Student: The target is bacterial ribosomal RNA large subunit methyltransferase H: MKIRLISIGRTEDDYIRIGAEHFIRQLRVYNPLEEIRIKGVKAGVREDVSKSLDLEGEKILKRLNPRDRVILLDRLGKGMTSEAFACFLDEALKAPVRSVSFVIGSAEGVSGSIRKRSDGILSLSKMTLTHELTRLLLLEQIYRGFTILRGKRYHR

The starting antibody Fv, numbered sequentially along each chain, is: VH: QVQLVQSGAEVKKPGASVKVSCKASGYSFTGFPYHWVRQAPGQGLEWMGETLISYGGITYNEKFKGKATMTRDTSTSTAYMELSSLRSEDTAVYYCTIRRILSPQYDYWGQGTLVTVSS VL: DIVMTQTPLSLSVTPGQPASISCRSSQSFSYIFPYQGREWYLQKPGQSPKLLIYKVDDRYSGVPDRFSGSGSGTGFTLKISRVEAEDVGVYYCFQLFDNLPTFGGGTKLEIK

Structure prediction before any mutation:
């Protein structure tokens, strides 16, 4: 079972970088996570944001296999408890030869093609979060999900 | 290659209860949520609720709260739905089906269990 | 209280001719995510429902390409380009809105 995190942009803040590296490292004990960072497409002052999103969407799609289970992060998606999310991870582990790809867009979101390609839409909070904070929180929640599945004391 | 096999048809008198089973095979699915769908004679499909086999989550369609009780046995990969205080309008075929968490569709359906309530 | 209205209630079609079934939702749907949770199911006589189309226009594995879906907003449509005898049954649209699964009332398709 392969877990991938595809995200647009780069990490500017040390607290995000350090935290994300921590959880990625901790996940190697349970289920390694492949992180794919895609450089955002800069929109000039005169360029349409939707054009930048389309170009980013093409880059994301190139990293996806047709049979990947794609989960888009968006605050308007489905919320769930950490226990329900652990069930999702458990289900994914038991599926034959399958990859789960989580997608986090830029601050401007994702293209319509990515919205169409997504199999499910996950909300970590109804509140608005920066895409980098969403990335950190998702990594922590994936780690927490595996601790739940293994009966570890991290999840209380 | 998941298969869902439901218990056989039941005939009950008003006021009785019935427990329908749905057993999964061909794949370990302790984390898969079961859904229950009702179809009264000559009528359409009606969602009744869902259960997660692992970690205890149950969501009922408000219409069926108090009528239906959904349970499961993880050791046998079997989901159960019990209907209480049966009335003639509970006569229907009851399907179990699976929709994976964050999944775009219902992939697997049981064969259905006809429950007939007659006086 | 979401109501899914299917039209028509029944169809009688000569083999080889097209068919079209429409589904409307009583509540506004999120136009930001207009694909997920919109599906079509076929229930053949004496059988369980089977998935045909998901995410508005994606065919499930093994579904013939004469079946197609389209739609936006509050409505979506199933089209069969050339109806065959094996297509007989009841077609149900489906919408998942805010975690409340809802089926349409069904459309019975028969062969003339």
């Amino acid at each position: 079972m392969k877990i991938r995190l595809i995200s647009i942009g780069r990490t500017e803040d040390d607290y995000i970088r350090i935290g994300a590296e921590h959880f990625i490292r901790q996940l190697r004990v349970y289920n390694p996570l492949e992180e794919i960072r895609i450089k955002g497409v800069k929109a000039g002052v005169r360029e349409d944001v939707s054009k930048s999103l389309d170009l980013e969407g093409e880059k994301i799609l190139k990293r996806l296999n047709p049979r990947d289970r794609v989960i888009l992060l968006d605050r308007l998606g489905k919320g769930m408890t950490s226990e329900a999310f652990a069930c999702f991870l458990d289900e994914a582990l038991k599926a034959p030869v399958r990859s789960v790809s989580f997608v986090i867009g830029s601050a401007e979101g994702v293209s319509g093609s990515i919205r169409k390609r997504s199999d499910g839409i996950l909300s970590l909070s109804k509140m608005t979060l920066t895409h980098e904070l969403t990335r950190l929180l998702l990594l922590e929640q994936i780690y927490r999900g595996f601790t739940i599945l293994r009966g570890k004391r991290y999840h209380r | 290659q998941v298969q869902l096999v439901q218990s056989g048809a039941e005939v009950k008198k008003p006021g009785a209860s019935v427990k329908v089973s749905c057993k999964a095979s061909g794949y370990s699915f302790t984390g898969f949520p079961y859904h229950w769908v009702r179809q009264a004679p000559g009528q359409g499909l009606e969602w009744m609720g869902e259960t997660l086999i692992s970690y205890g989550g149950i969501t009922y369609n408000e219409k069926f709260k108090g009528k239906a009780t959904m349970t499961r046995d993880t050791s046998t990969s079997t989901a159960y739905m019990e209907l209480s205080s049966l009335r003639s309008e509970d006569t229907a075929v009851y399907y179990c089906t699976i929709r994976r968490i964050l999944s775009p569709q219902y992939d697997y359906w049981g064969q259905g269990t006809l429950v007939t309530v007659s006086s | 209280d979401i109501v899914m209205t299917q039209t028509p209630l029944s169809l009688s079609v000569t083999p080889g001719q097209p068919a079209s079934i429409s589904c409307r939702s009583s509540q506004s749907f999120s136009y930001i995510f207009p694909y997920q949770g919109r599906e079509w199911y076929l229930q053949k006589p004496g059988q369980s429902p089977k998935l045909l189309i998901y995410k508005v226009d994606d065919r499930y594995s093994g579904v013939p390409d004469r079946f197609s879906g389209s739609g936006s907003g509050t409505g979506f449509t199933l089209k069969i380009s050339r109806v065959e005898a094996e297509d007989v049954g009841v077609y149900y649209c489906f919408q998942l809105f805010d975690n409340l699964p809802t089926f349409g009332g069904g459309t019975k398709l028969e062969i003339k």

How does it sit?

Tutor: All complexes here are modelled, so structures and binding outcomes are predictions, not measurements. Heavy-chain Ile101 and Leu102, in CDR-H3, rest on a hydrophobic target patch around Met80 and Phe88. Light-chain Phe33 lies against target Leu72, Leu76 and Ile121. Nearby, light-chain Gln36 and Lys55 hydrogen-bond to the target backbone within Arg115 to Ser118, while light-chain Asp57 and Asp58 form salt bridges with target Lys116. This design is our first reference.

Student: Does heavy-chain Ile101 to Leu weaken the hold on the target?

Tutor: No, the predicted hold is about the same. Leucine keeps target Cys87 and Phe88 but loses Met80 and a backbone hydrogen bond to Arg69. A similarly sized hydrophobic residue apparently suffices. The reference stays.

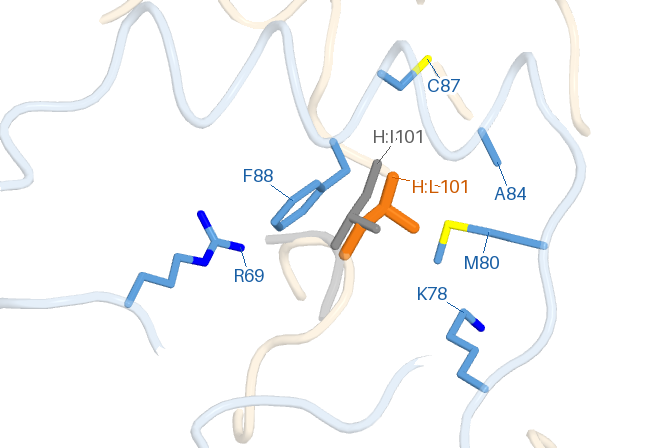
Heavy-chain Ile101 to Leu near target Met80, Cys87 and Phe88, with the old side chain gray, the new orange and target residues blue. These views use one predicted model apiece and draw its polar contacts as dashes; the discussion ignores those that don't recur across predictions.

Student: Say what light-chain Tyr35 to Trp with Asp58 to Asn does to the interaction.

Tutor: It loosens greatly in the prediction, leaving no reliable pose. Both original residues meet target Lys116, so a bulkier ring or the missing negative charge could be responsible.

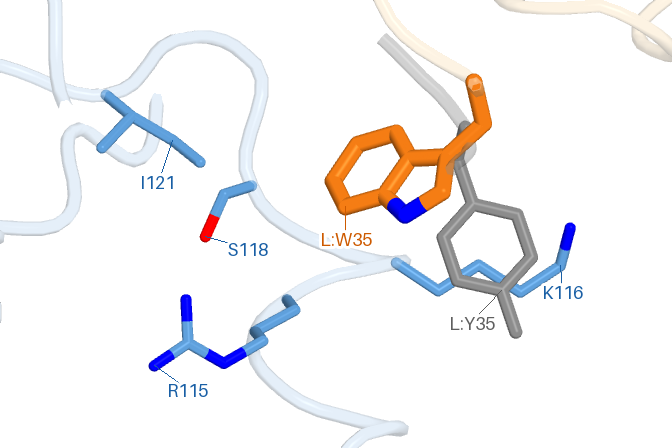
Light-chain Tyr35 to Trp near target Arg115 and Lys116.

Student: Is binding lost with heavy-chain Leu102 to Glu plus light-chain Asn99 to Asp?

Tutor: Yes, predicted binding falls sharply, and the placement becomes uncertain. The leucine nestles among target Ile71, Met80, Phe88 and Leu122, where burying a charge is probably costly. The asparagine touches target Lys78, and its mutation may contribute too.

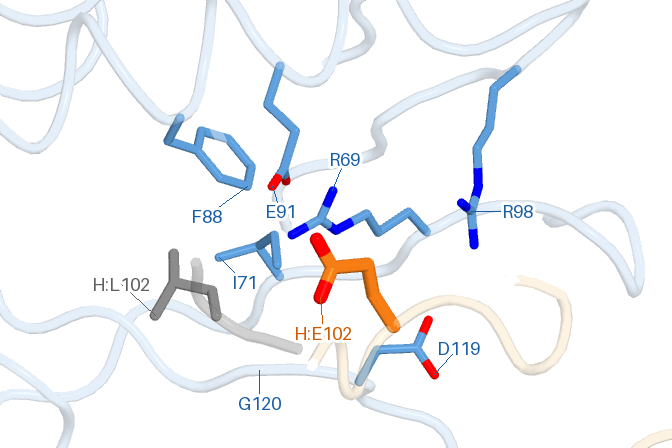
Heavy-chain Leu102 to Glu, overlaid on the reference pose near target Arg69, Ile71 and Phe88.

Student: Does heavy-chain Gly57 to Glu reduce the hold?

Tutor: No, the modelled hold hardly changes. Glycine has no steady contact; glutamate hydrogen-bonds to target Thr81 but approaches the like-charged Glu83. Heavy-chain Thr30 also loses its bond to target Lys94, so gains and losses may cancel. We keep the reference.

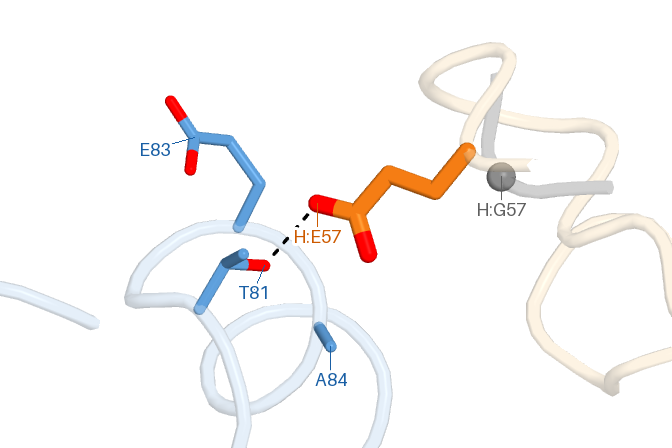
Heavy-chain Gly57 to Glu near target Thr81 and Glu83.

Student: What do heavy-chain Leu102 to Ala and light-chain Tyr35 to Arg do?

Tutor: They are predicted to loosen the interaction severely, with no dependable pose. Alanine would leave the hydrophobic patch underfilled, and arginine would put a positive charge beside target Lys116. Either could be the cause.

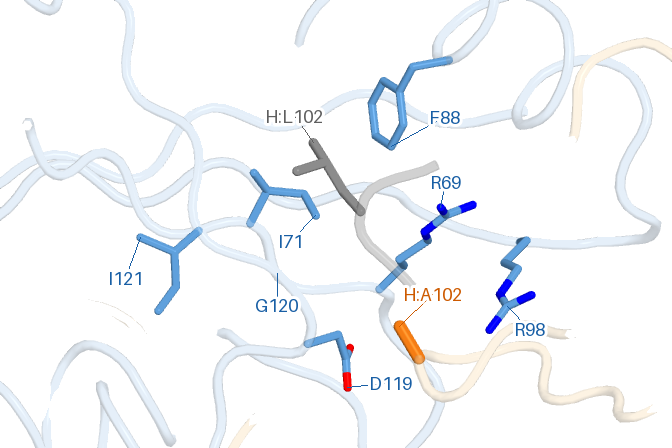
Heavy-chain Leu102 to Ala, overlaid on the reference pose near target Ile71 and Phe88.

Student: Is binding lost with heavy-chain Tyr55 to Ala plus Gly57 to Glu?

Tutor: No, predicted binding improves, and this variant becomes the reference. Tyrosine lies against target Cys87 and Leu149, whereas alanine touches Glu83; the glutamate again bonds to Thr81. Heavy-chain Leu102 and Ser103 gain hydrogen bonds to target Gly120 and Arg69, respectively, though light-chain Asp58 loses its salt bridge. Since the glutamate alone is neutral, removing the ring seems to matter, perhaps by letting the loops settle differently.

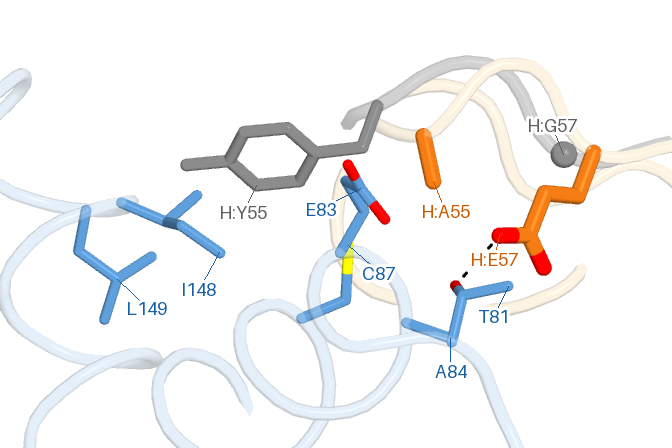
Heavy-chain Tyr55 to Ala and Gly57 to Glu near target Thr81, Glu83, Cys87 and Leu149.

Student: Does heavy-chain Ser103 to Gly weaken the hold?

Tutor: No, the computed hold becomes firmer, giving a new reference. Serine hydrogen-bonds to target Arg69 and touches Asp119; glycine only grazes them. However, the backbone of heavy-chain Leu102 now bonds to target Arg69 instead of Gly120, and heavy-chain Ile101 reaches target Lys78. Glycine's flexibility may help the loop seat itself.

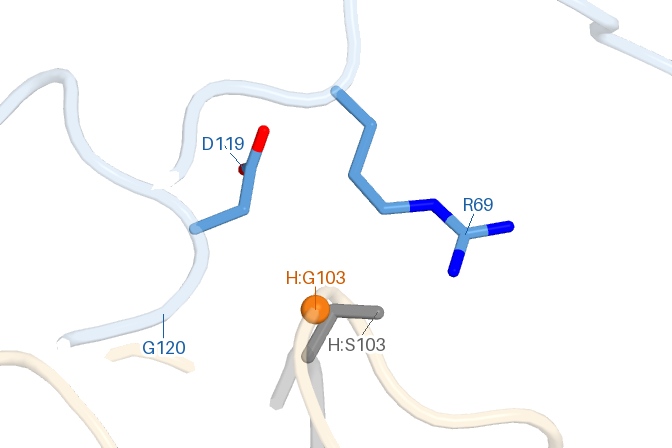
Heavy-chain Ser103 to Gly near target Arg69, Asp119 and Gly120.

Student: Say what heavy-chain Ile101 to Leu does on this reference.

Tutor: Nothing notable; the predicted interaction holds. Leucine gives up target Lys78 and Met80 but retains Cys87 and Phe88, again suggesting that those contacts are enough. Isoleucine stays.

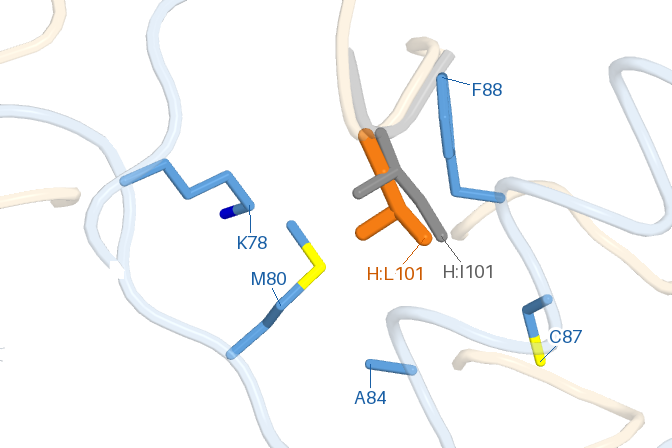
Heavy-chain Ile101 to Leu near target Lys78, Met80, Cys87 and Phe88.

Student: Is binding lost with heavy-chain Ile101 to Trp?

Tutor: Yes, modelled binding declines steeply. Tryptophan keeps isoleucine's partners and adds target Ala84, but heavy-chain Ala55 and Arg100 lose contact with target Glu83 and Arg69, respectively. As leucine is tolerated, the large ring probably pushes its neighbours out of place.

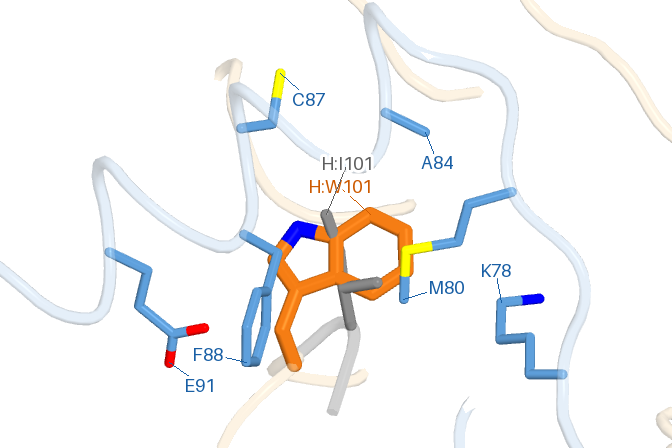
Heavy-chain Ile101 to Trp near target Met80, Ala84, Cys87 and Phe88.

Student: Do heavy-chain Ser54 to Asn and light-chain Phe33 to Trp reduce the hold?

Tutor: No, the expected hold is much the same, so neither is kept. Asparagine, like serine, only brushes target Cys87. Tryptophan keeps target Asp74 and Ile121 and trades Leu76 for Leu72 and Arg115, so this site seems to have room.

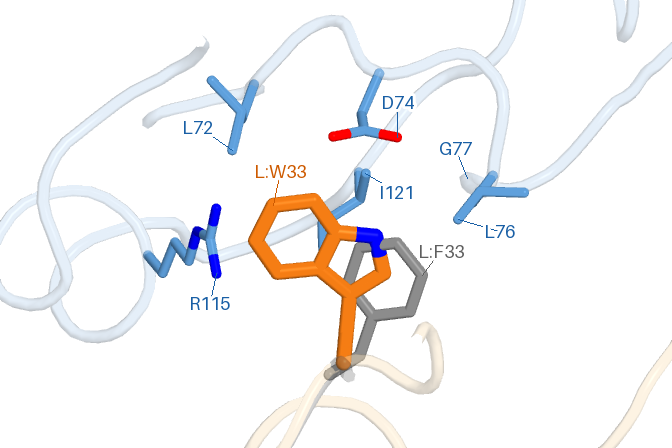
Light-chain Phe33 to Trp near target Leu72, Asp74, Leu76, Arg115 and Ile121.

Student: Say what heavy-chain Arg100 to Pro does.

Tutor: Little changes in predicted binding, and the reference stands. Arginine forms a salt bridge with target Glu91 but sits near the positive Arg69. Proline makes no steady contact, so attraction and repulsion may disappear together.

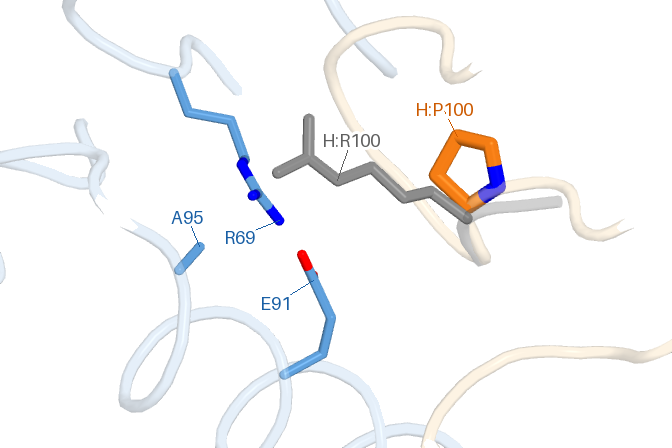
Heavy-chain Arg100 to Pro near target Arg69 and Glu91.

Student: Is binding lost with heavy-chain Leu52 to Arg plus light-chain Lys55 to Gln?

Tutor: Yes, predicted binding drops heavily, and no trustworthy pose emerges. The leucine rests on target Ala84 and Cys87, a poor setting for a long, charged residue. The lysine bonds to the target backbone from Lys116 to Ser118 and pairs with Asp119, a salt bridge glutamine cannot make. The two effects cannot be separated.

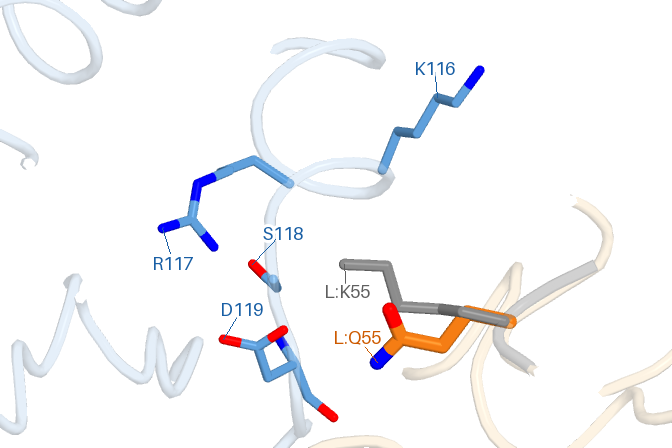
Light-chain Lys55 to Gln, overlaid on the reference pose near target Lys116 to Asp119.

Student: Does heavy-chain Gly31 to Trp weaken the hold?

Tutor: Yes, the predicted hold is reduced. Glycine just skims target Cys87 and Glu91, while tryptophan covers Ala86, Cys87 and Leu149 and hydrogen-bonds to Asp90. Those added contacts don't explain the decline; perhaps the loop needs glycine's backbone freedom.

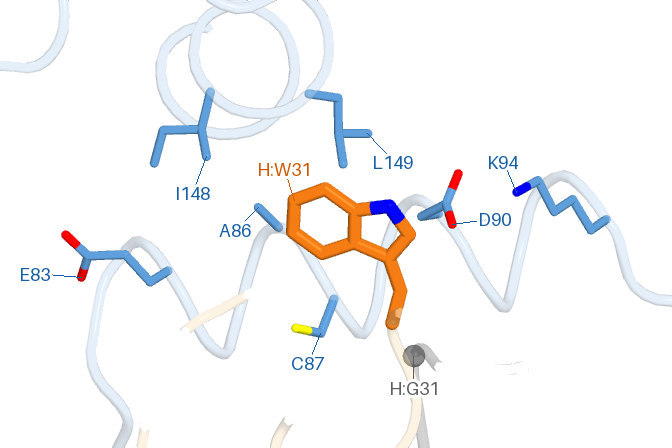
Heavy-chain Gly31 to Trp near target Ala86, Cys87, Asp90 and Leu149.

Student: What do heavy-chain Phe32 to His and Leu102 to Phe do to the interaction?

Tutor: They loosen it greatly in the model. Histidine keeps the contact with target Glu91. The new phenylalanine still occupies the hydrophobic patch but loses target Lys78 and the backbone bond to Arg69, and heavy-chain Ile101 leaves target Cys87. Crowding is plausible, though the histidine may share responsibility.

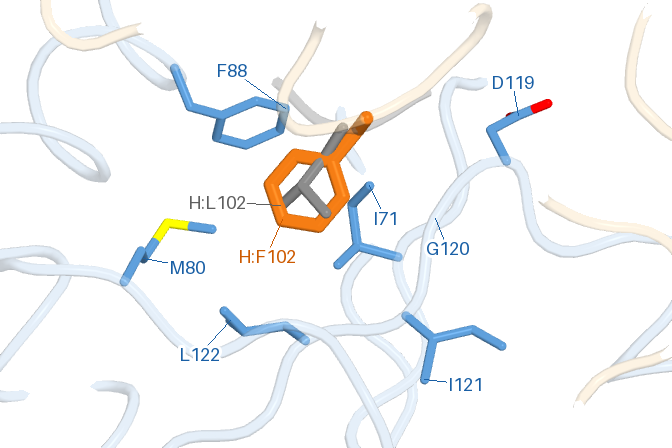
Heavy-chain Leu102 to Phe near target Ile71, Met80, Phe88 and Leu122.

Student: Is binding lost with heavy-chain Pro33 to Tyr plus Ser54 to Gly?

Tutor: No, predicted binding gains, and this becomes the reference. Proline has no steady contact, whereas tyrosine takes over target Lys78 from heavy-chain Ile101 and Leu102. Glycine, like serine, scarcely meets target Cys87. Heavy-chain Tyr27 and Thr30 gain hydrogen bonds to target Glu91 and Asp90, respectively, and light-chain Asp58 regains its salt bridge. The loops may fit better, but neither mutation earns the credit alone.

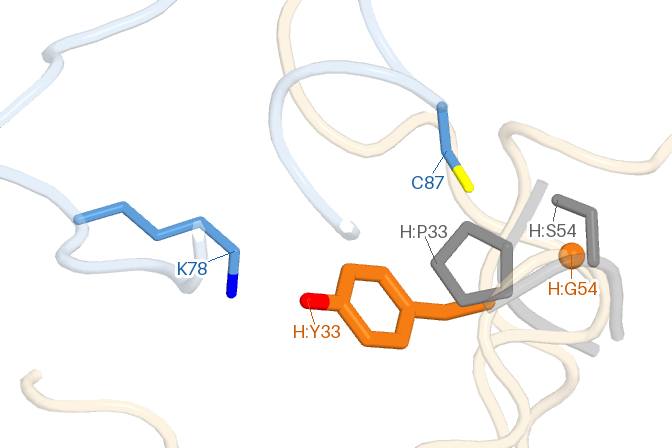
Heavy-chain Pro33 to Tyr and Ser54 to Gly near target Lys78 and Cys87.

Student: Do light-chain Tyr31 to Leu and Tyr60 to Phe reduce the hold?

Tutor: No, the computed hold is essentially unaffected, probably because neither position steadily touches the target before or after. Heavy-chain Tyr27 loses its bond to target Glu91, and light-chain Lys55 its salt bridge, at little apparent cost. The reference stays.

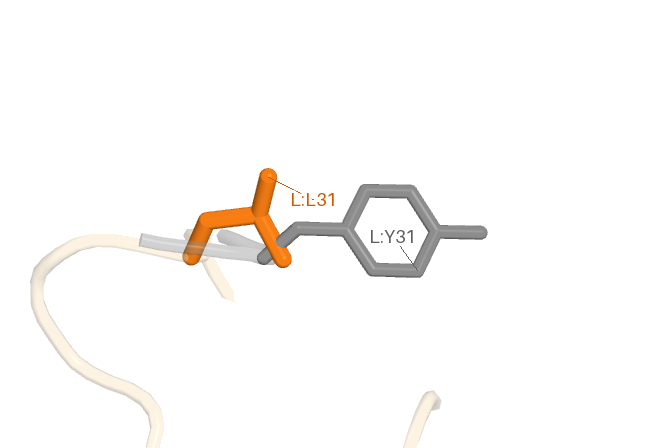
Light-chain Tyr31 to Leu, with no target residue close enough to draw.

Student: Say what light-chain Phe33 to Pro with Val56 to Ala does.

Tutor: Nothing notable in predicted binding, so neither is adopted. Proline touches target Arg115 in place of Asp74, Leu76 and Ile121, and position 56 remains out of contact. Light-chain Ile32 and Gln36 lose hydrogen bonds to target Arg115, and light-chain Lys55 loses its salt bridge. The contacts don't explain this tolerance.

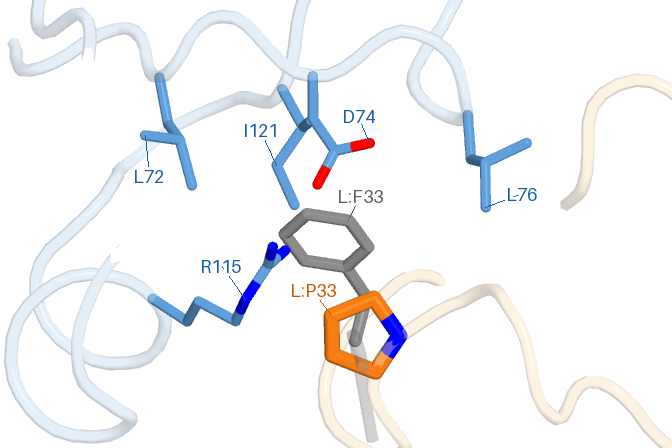
Light-chain Phe33 to Pro near target Asp74, Leu76, Arg115 and Ile121.

Student: Which design is best overall?

Tutor: The current reference, carrying heavy-chain Pro33 to Tyr, Ser54 to Gly, Tyr55 to Ala, Gly57 to Glu and Ser103 to Gly. It is predicted to bind far better than the start, with a confidently modelled interface: VH: QVQLVQSGAEVKKPGASVKVSCKASGYSFTGFYYHWVRQAPGQGLEWMGETLIGAGEITYNEKFKGKATMTRDTSTSTAYMELSSLRSEDTAVYYCTIRRILGPQYDYWGQGTLVTVSS VL: DIVMTQTPLSLSVTPGQPASISCRSSQSFSYIFPYQGREWYLQKPGQSPKLLIYKVDDRYSGVPDRFSGSGSGTGFTLKISRVEAEDVGVYYCFQLFDNLPTFGGGTKLEIK

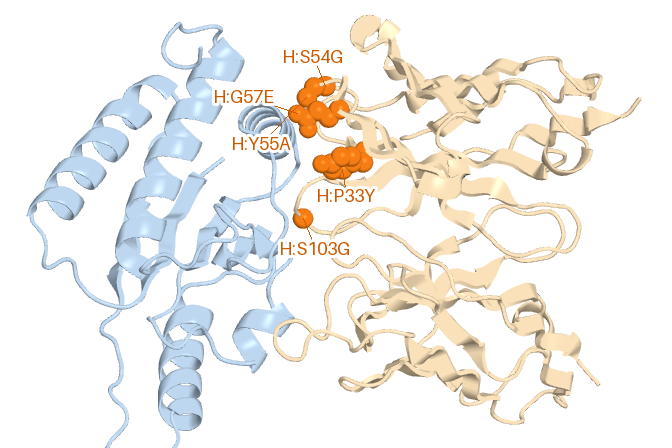
The whole final complex, with the target pale blue, the binder pale orange and side chains differing from the start as orange spheres.

Student: What does this target want from a binder?

Tutor: The predictions favor medium-sized aliphatic residues on its Met80 and Phe88 patch: isoleucine or leucine at heavy-chain 101, and leucine at 102, although every replacement there comes with a second mutation. They also favor glycine at heavy-chain 103, alanine at 55 alongside glutamate at 57, and tyrosine at 33 alongside glycine at 54.

In the light chain, they favor retaining Tyr35, Lys55 and Asp58 against the target's Lys116 to Asp119 stretch, again on evidence from paired mutations. Light-chain 33 and heavy-chain 100 look permissive. The predictions argue against tryptophan at heavy-chain 31 or 101 despite its extra contacts and, less certainly, against charge at heavy-chain 52 or 102 and a much smaller or larger side chain at 102.